# Designing a minibinder against an archaeal Fido domain-containing protein

The site on this archaeal Fido domain-containing protein posed a problem of mixed chemistry. Its helices and adjoining loop presented alanine, leucine and isoleucine side chains among polar and charged groups. A binder had to cover nonpolar surface without stripping those groups of water and leaving them unpaired.

Target sequence: MARIYAKTLTKEAIITINKQFHEGLLRNEAELEYVVFKVANTRGVDRKAATLLMEIARRHPFADGNKRTAFESMLAFLELNGKKLIVGETSRFNVVVWSVKPKTSIEEIVIWIANHTRGG

Starting sequence of the 66-residue helical binder: LRRHQRALRRVASRTTDGKVIAEAFNEQKRQLRAEEGDSAQGRRDFRELLRLFLELEHEAHVRAQQ

Backbone model:
């Protein structure tokens, strides 16, 4: 059966997400471009979502709101691909804090996403 | 909300430029907020408009690659 390619967020979409809470101002456009590139070269919806969260939160492409944008971008990406994140407010905060810790692996975040989403 | 969604779709059908679509989204968002304020219904409508923007922007991006 033919596979439908994952829908993705462009650089402009992520900037627009930041603009909903902040100014959309890039501290470093190249870092955001790299995030988009890395997501494009990652296989799997959950792994792409994890990459969005971790890379935006760690690389700080925006002047402000990087952690919020990282979470909201991951959420938007999952929803665009038919997945609904089922978590409370405490877990929303905790996953972002967890994602920026140096020892946290992408595999751990992928597992967390798989355990907290429906649909598919 | 329907009027704002139609306006956004119209812009997105005419271009593949994500910046143009984002500007249209922000304009429709401003109009929607002016009409509905910061109410529960207004926040729900904003989320629906945002979802539409993301879908349309992705579709435009795909068209630009063809």
């Amino acid at each position: 059966m033919a596979r439908i390619y994952a829908k993705t967020l462009t650089k402009e979409a992520i900037i627009t997400i930041n603009k909903q809470f902040h100014e959309g101002l890039l501290r470093n456009e190249a870092e955001l471009e790299y995030v988009v590139f890395k997501v494009a070269n990652t296989r799997g919806v959950d792994r792409k979502a994890a990459t969005l969260l971790m890379e935006i939160a760690r690389r700080h492409p925006f002047a402000d709101g990087n952690k919020r944008t990282a979470f909201e971008s991951m959420l938007a990406f999952l929803e665009l691909n038919g997945k609904k994140l089922i978590v409370g407010e405490t877990s929303r905060f905790n996953v972002v804090v967890w994602s920026v810790k140096p020892k946290t692996s992408i595999e751990e975040i992928v597992i967390w996403i798989a355990n907290h989403t429906r649909g598919g | 909300l329907r009027r704002h969604q139609r306006a956004l779709r119209r812009v997105a059908s005419r271009t593949t430029d994500g910046k143009v679509i984002a500007e249209a989204f922000n304009e429709q968002k401003r109009q929607l907020r002016a009409e509905e304020g910061d109410s529960a219904q207004g926040r729900r409508d904003f989320r629906e408009l945002l979802r539409l923007f993301l879908e349309l922007e992705h579709e435009a991006h795909v068209r630009a690659q063809q």

All structures and binding effects described here were predicted, and none was measured. A script chose the changes and applied each set to the best design so far, called the template. Target residues are labelled as such, and all others belong to the binder.

## 1. Lys29 to Ile, Phe46 to Leu, Phe53 to Ile, Leu54 to Pro

This variant was predicted to bind much more weakly than the starting design, which remained the template. Originally, Lys29 hydrogen-bonded to target Gln20, Phe46 lay against the same residue, and Phe53 covered target Ala13 and Thr16. The variant could not be placed reliably on the target. Proline may have distorted helix 3, though its effect was not separated from the others.

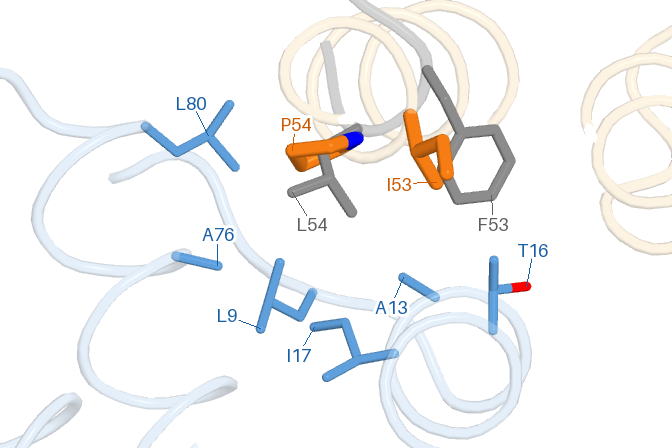
Leu54 to Pro and Phe53 to Ile, laid onto the template's pose near target Leu9, Ala13 and Thr16, with old side chains gray, new ones orange and target residues blue. Throughout, dashed lines are the polar contacts of just the one model drawn; the text goes by what most predictions agree on, which may be fewer bonds.

## 2. Gly18 to Val, Glu55 to Pro, His58 to Tyr, His61 to Glu

These changes were predicted to destabilize the complex severely. In the template, Glu55 formed a salt bridge with target Lys7, His58 rested on that lysine, and His61 met target Thr10. No dependable binding arrangement emerged for the variant. Proline can neither pair with a charge nor donate a helical hydrogen bond, which made it a plausible contributor.

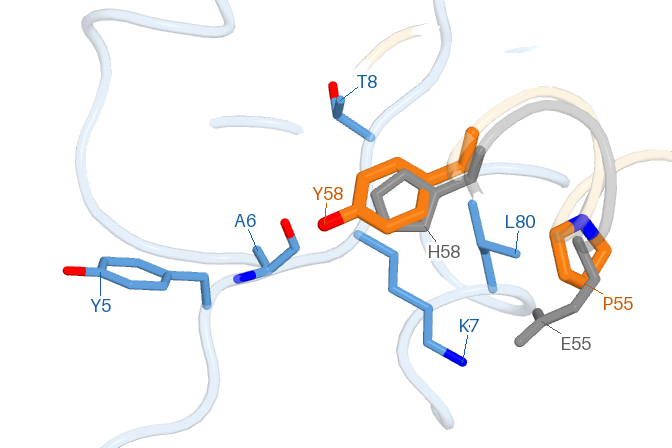
His58 to Tyr and Glu55 to Pro, laid onto the template's pose near target Lys7, Thr8 and Leu80.

## 3. Asn26 to Trp, Lys29 to Ser, Phe53 to Ser, His58 to Thr

The variant was far inferior by the score, and its position on the target was uncertain. Shortening residues 29, 53 and 58 may have withdrawn support from target Gln20, Ala13, Thr16 and Lys7 at once. Tryptophan also added bulk where Asn26 had only grazed target Lys19 and Gln20.

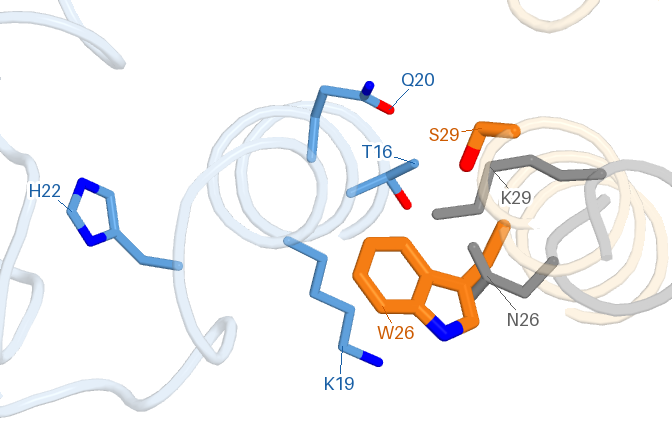
Asn26 to Trp and Lys29 to Ser, with target Thr16, Lys19 and Gln20.

## 4. Asn26 to Gln, Leu50 to Phe

This pair was predicted to strengthen binding, and the variant became the template. Leu50 had made no lasting contact, whereas Phe50 reached target Ile17, although Phe46 lost its contact with target Gln20. Gln26, like the asparagine, only brushed the surface. A larger ring covering a nonpolar side chain was the likelier explanation, but neither change was tested alone.

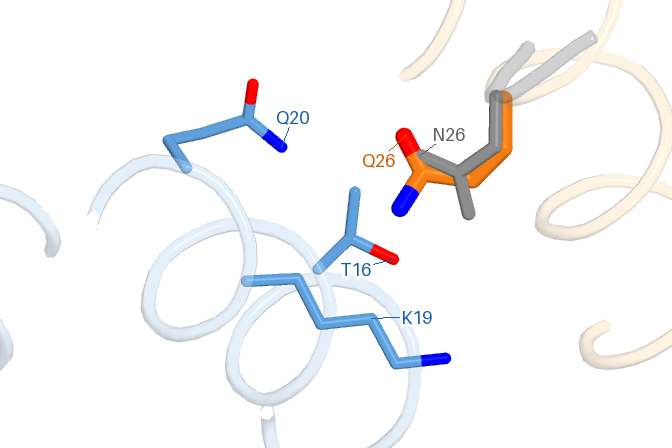
Asn26 to Gln, with target Thr16, Lys19 and Gln20.

## 5. Gly18 to Lys, Phe53 to Leu

Predicted binding was essentially unchanged, so the template was kept. Lys18 lay against target Thr10 and Glu12, where glycine had offered little. Leu53 retained the phenylalanine's contact with target Thr16 but not with target Ala13. Elsewhere, Glu57 gained a hydrogen bond to the backbone of target Ala13, while His61 left target Thr10. Gains and losses may have cancelled.

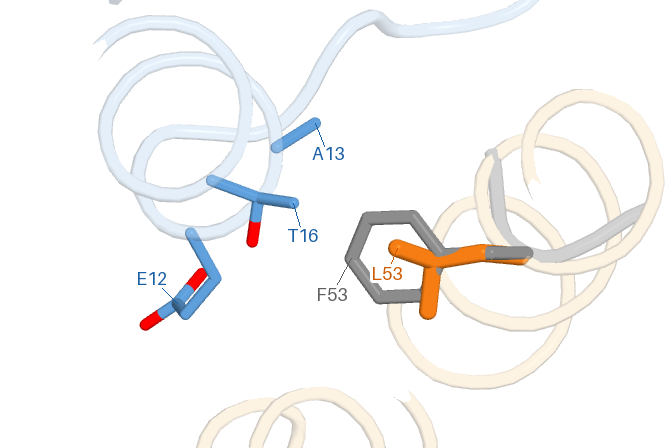
Phe53 to Leu, with target Glu12, Ala13 and Thr16.

## 6. His58 to Thr, His61 to Phe

Replacing both histidines was predicted to weaken binding greatly. The contacts did not explain this. Thr58 still lay against target Lys7 and hydrogen-bonded to the backbone of target Thr8, and Phe61 met target Thr10 as His61 had.

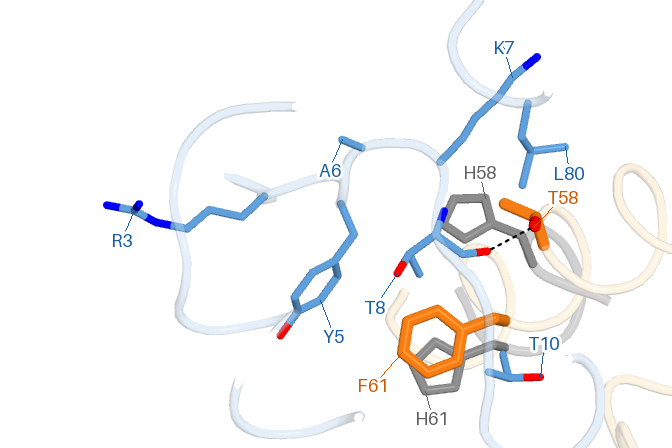
His58 to Thr and His61 to Phe, with target Lys7, Thr8 and Thr10.

## 7. Lys29 to Gln, Val62 to Trp

This variant was inferior to the template by the score. Gln29 preserved the hydrogen bond to target Gln20, and neither valine nor tryptophan at position 62 engaged the target consistently. The changes removed a charge and added a large ring, but the contacts offered no clear cause for the decline.

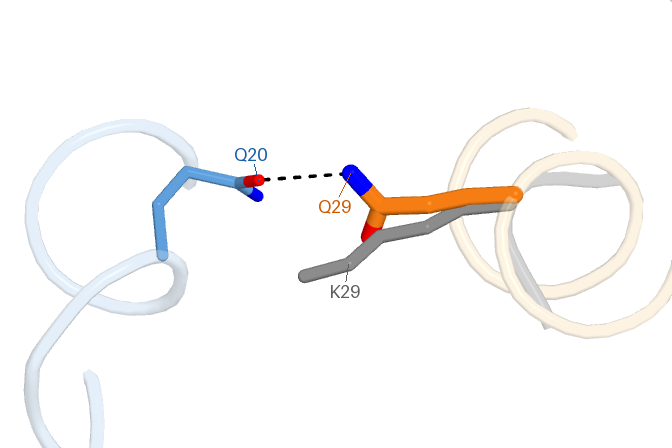
Lys29 to Gln, with target Gln20.

## 8. Gln26 to Leu, Phe50 to Trp, Leu54 to Ser, Val62 to Leu

Much weaker binding was predicted, and the complex could not be modelled with confidence. Phe50 had rested on target Ile17, with Leu54 loosely facing target Leu9, Ala13, Ala76 and Leu80. Tryptophan may have been too large for the first location, or serine too small and polar for the second.

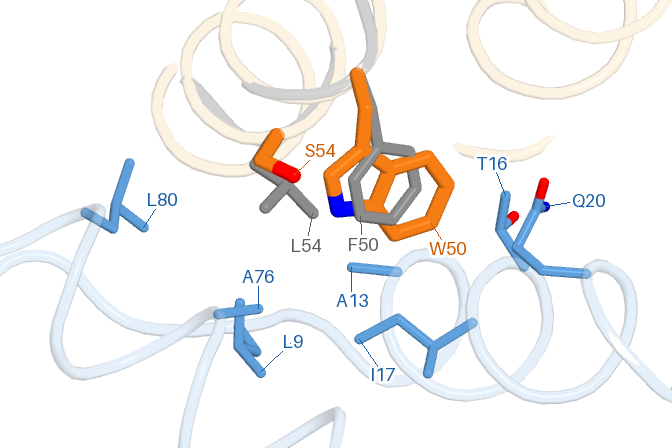
Phe50 to Trp and Leu54 to Ser, laid onto the template's pose near target Leu9, Ile17 and Ala76.

## 9. Leu54 to Asp, Glu55 to Met

Together these changes were predicted to destabilize the complex strongly, and no trustworthy placement was found. Methionine replaced a glutamate that had lain against target Leu80. In the template's arrangement, Asp54 would have faced the nonpolar patch beside Leu54, where burying a charge would probably have been costly.

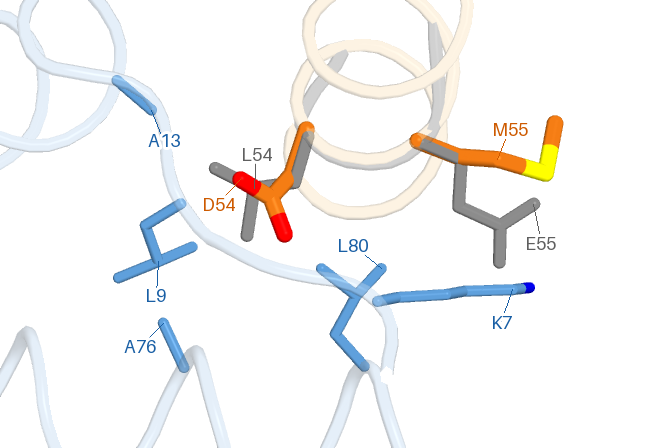
Leu54 to Asp and Glu55 to Met, laid onto the template's pose near target Lys7, Leu9 and Leu80.

## 10. Leu54 to Met, His58 to Asn

By the score, this variant was far inferior. Met54 made firmer contact with target Ala76 than leucine had, and Asn58 kept the histidine's interactions with target Lys7 and Thr8. Lys29 lost its hydrogen bond to target Gln20 as Phe46 regained contact there. These modest shifts did not account for so large a drop.

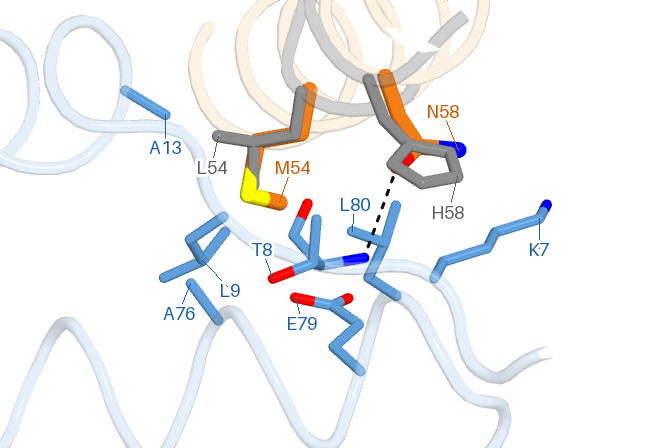
Leu54 to Met and His58 to Asn, with target Lys7, Thr8 and Ala76.

## 11. Arg51 to Tyr, Glu57 to Gln

The variant was predicted to bind more tightly and became the template. Tyr51 lay against target Glu79, which arginine had only skimmed, and Gln57 maintained the hydrogen bond to target Thr10. Glu55 gained contact with target Lys7 and His61 with target Thr8, while Lys29 lost its bond to target Gln20. Removing a negative charge near target Glu12 may have helped, as may the added packing.

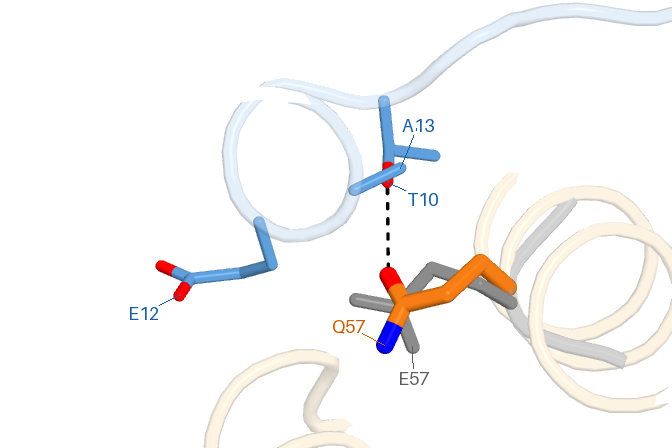
Glu57 to Gln, with target Thr10, Glu12 and Ala13.

## 12. Phe46 to Gln, Phe53 to Gln, Leu54 to Met, His61 to Ser

This set was predicted to weaken binding sharply, leaving the binder without a well-defined position. In the template, Phe46 touched target Gln20, Phe53 covered target Ala13 and Thr16, Leu54 met target Leu9, and His61 lay on target Thr8 and Thr10. Trading three rings for polar side chains probably sacrificed packing, though the losses need not have mattered equally.

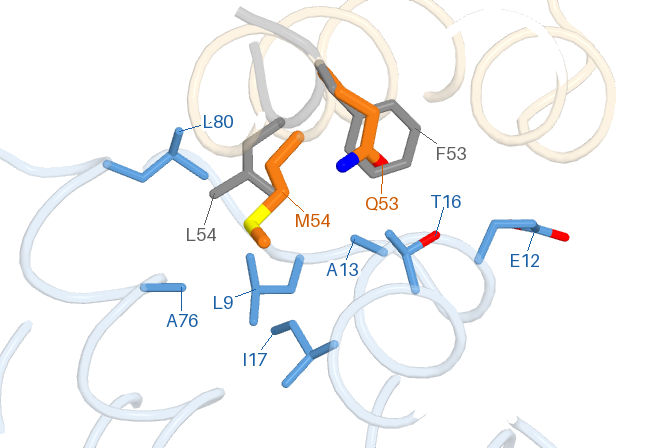
Leu54 to Met and Phe53 to Gln, with target Leu9, Ala13 and Thr16.

## 13. Gln28 to Leu, Ala40 to Pro, Phe46 to Arg, Tyr51 to Arg

These changes were predicted to stabilize the complex, and all four entered the template. The restored Arg51 lay against target Glu79 as tyrosine had, and now also formed a salt bridge with it. Arg46 gave up the contact with target Gln20, Leu54 eased away from target Leu9, and positions 28 and 40 stayed clear of the interface. The charge pair was a plausible benefit, but arginine had not formed it in earlier templates, so the other changes may have contributed indirectly.

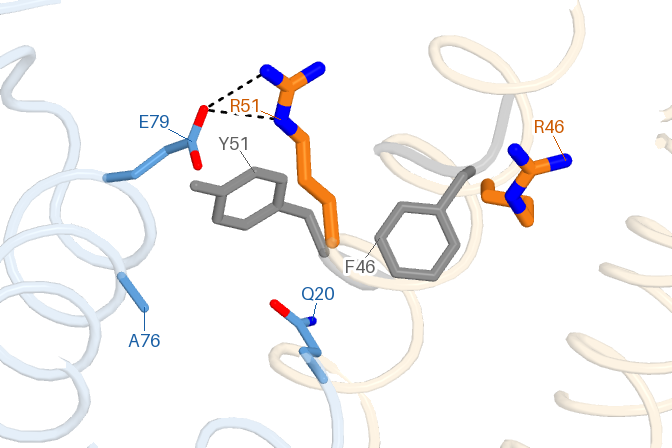
Tyr51 to Arg and Phe46 to Arg, with target Gln20, Ala76 and Glu79.

## 14. Lys19 to Ile, Leu54 to Phe

This variant was predicted to bind more weakly than the new template. Phe54 pressed against target Leu9, Ala13, Ile17 and Ala76, a patch that leucine had touched only lightly. However, Ile19 scarcely reached target Glu12, where Lys19 had rested, and Arg51 lost its packing against target Glu79. The ring may have crowded the interface, or losing lysine beside an acidic residue may have outweighed any benefit.

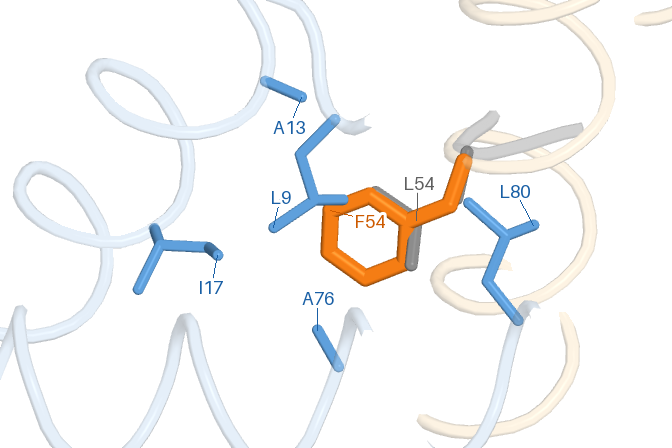
Leu54 to Phe, with target Leu9, Ala13, Ile17 and Ala76.

## 15. Arg46 to Gln, Glu55 to Leu, Gln57 to Ala, His58 to Phe

The combination was far inferior by the score. Leu55 and Phe58 still lay against the target, but the salt bridge to target Lys7 and the hydrogen bond to the backbone of target Thr8 were gone. Ala57 could not hydrogen-bond to target Thr10, and position 46 remained out of contact. Nonpolar packing apparently did not compensate for the polar interactions lost along the loop.

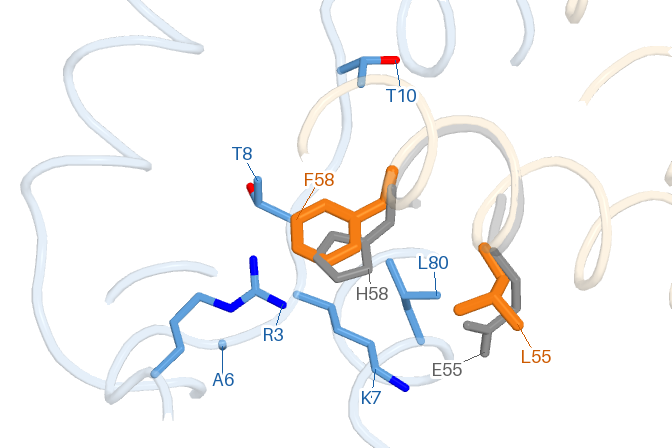
His58 to Phe and Glu55 to Leu, with target Lys7, Thr8 and Leu80.

## 16. Ala22 to Leu, Arg51 to Phe

A large destabilization of the complex was predicted. Leu22 met target Glu12 more fully than alanine had, and Phe51 covered target Ala76 and Glu79. The salt bridge from position 51 disappeared, although Arg47 took up one with target Glu79. Glu55 lost contact with target Leu80, and His61 with target Thr8, suggesting that the new side chains altered how the binder sat.

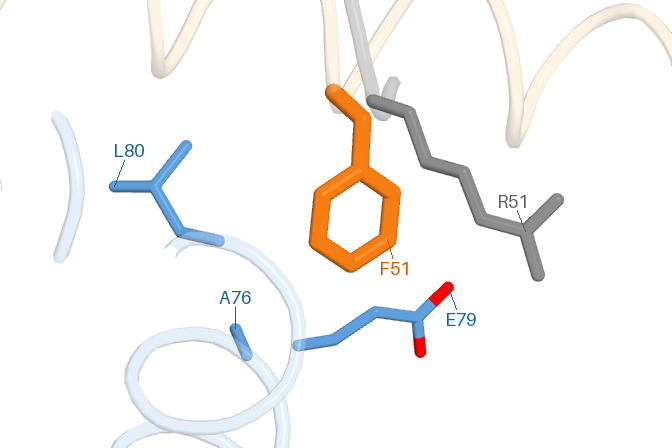
Arg51 to Phe, with target Ala76, Glu79 and Leu80.

## 17. Gln26 to Ser, Arg33 to Lys, Phe50 to Leu, His58 to Tyr

These changes were predicted to weaken binding substantially. Leu50 no longer reached target Ile17, and Tyr58 lay on the loop without the histidine's hydrogen bond to the backbone of target Thr8. Gln57 also lost its bond to target Thr10, while Ser26 and Lys33 made no persistent contacts. The losses seemingly outweighed new contacts from Phe25 and Lys29 to target Gln20.

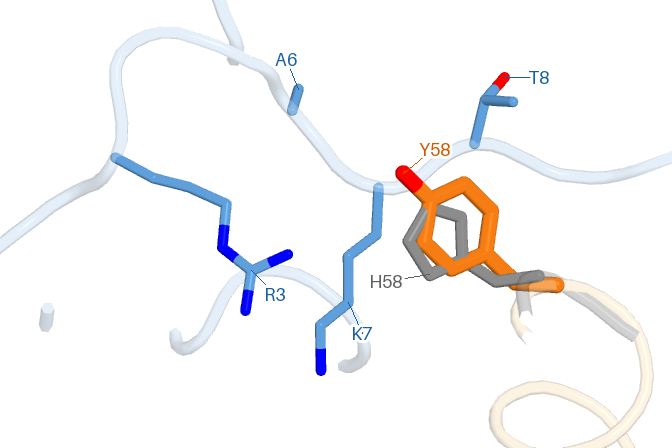
His58 to Tyr, with target Arg3, Ala6, Lys7 and Thr8.

## 18. Gly18 to Lys, Lys19 to His, Phe50 to Ile, His58 to Glu

The variant was predicted to bind far more weakly, and its bound geometry was unresolved. It replaced the side chains that had met target Glu12, Ile17, Lys7 and Thr8. Lys18 had been tolerated in variant 5, so the other three changes were the likelier causes.

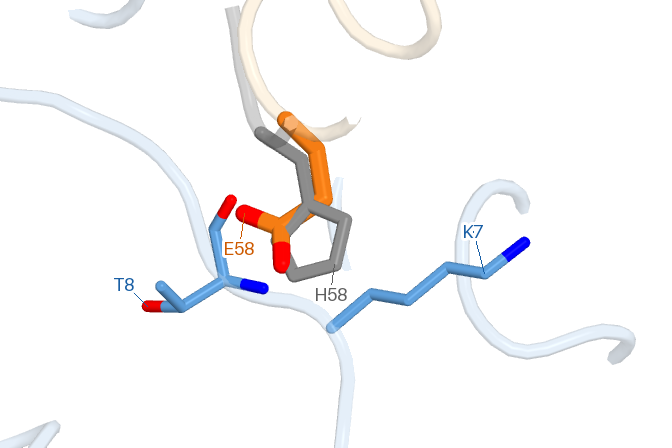
His58 to Glu, with target Lys7 and Thr8.

## The resulting design

Variant 13 was the best overall and was predicted to bind far more tightly than the starting design. It carried Asn26 to Gln, Gln28 to Leu, Ala40 to Pro, Phe46 to Arg, Leu50 to Phe and Glu57 to Gln, with position 51 back at its original arginine.

Final sequence: LRRHQRALRRVASRTTDGKVIAEAFQELKRQLRAEEGDSPQGRRDRRELFRLFLELQHEAHVRAQQ

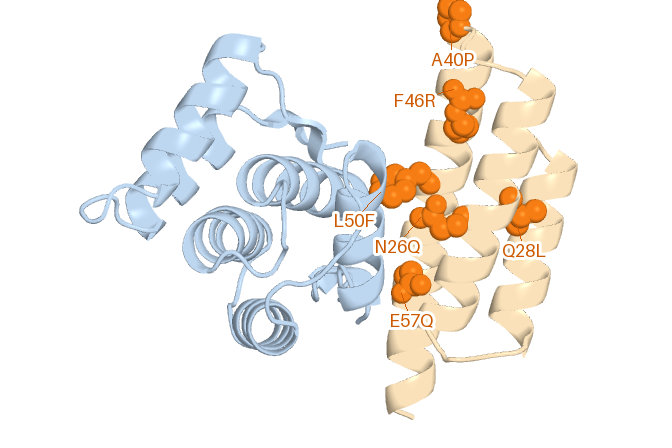
The whole final complex, with the target pale blue, the binder pale orange and side chains that differ from the start as orange spheres.

## What the predictions favored

The predictions favored an interface carried mainly by helix 3. Its nonpolar center had Phe50 on target Ile17 and Phe53 on target Ala13 and Thr16, although leucine at 53 was tolerated alongside Lys18. Leucine was preferred at 54 despite its light contact. Helix 2 added Lys19 against target Glu12 and Phe25 against target Thr16.

Around that center, the favored side chains were charged or polar: Arg51 paired with target Glu79, Glu55 paired with target Lys7, and Gln57 hydrogen-bonded to target Thr10. His58 combined packing on target Lys7 with a hydrogen bond to the backbone of target Thr8, and His61 also rested on that threonine.

The predictions argued against proline within the contacting stretch of helix 3, small or polar residues at the nonpolar center, and hydrophobic replacements for the loop's polar partners. Every variant that replaced Phe50, Leu54, Glu55 or His58 fared worse, even when contacts were kept or added. Because changes always came in groups, these preferences remained inferences about each position.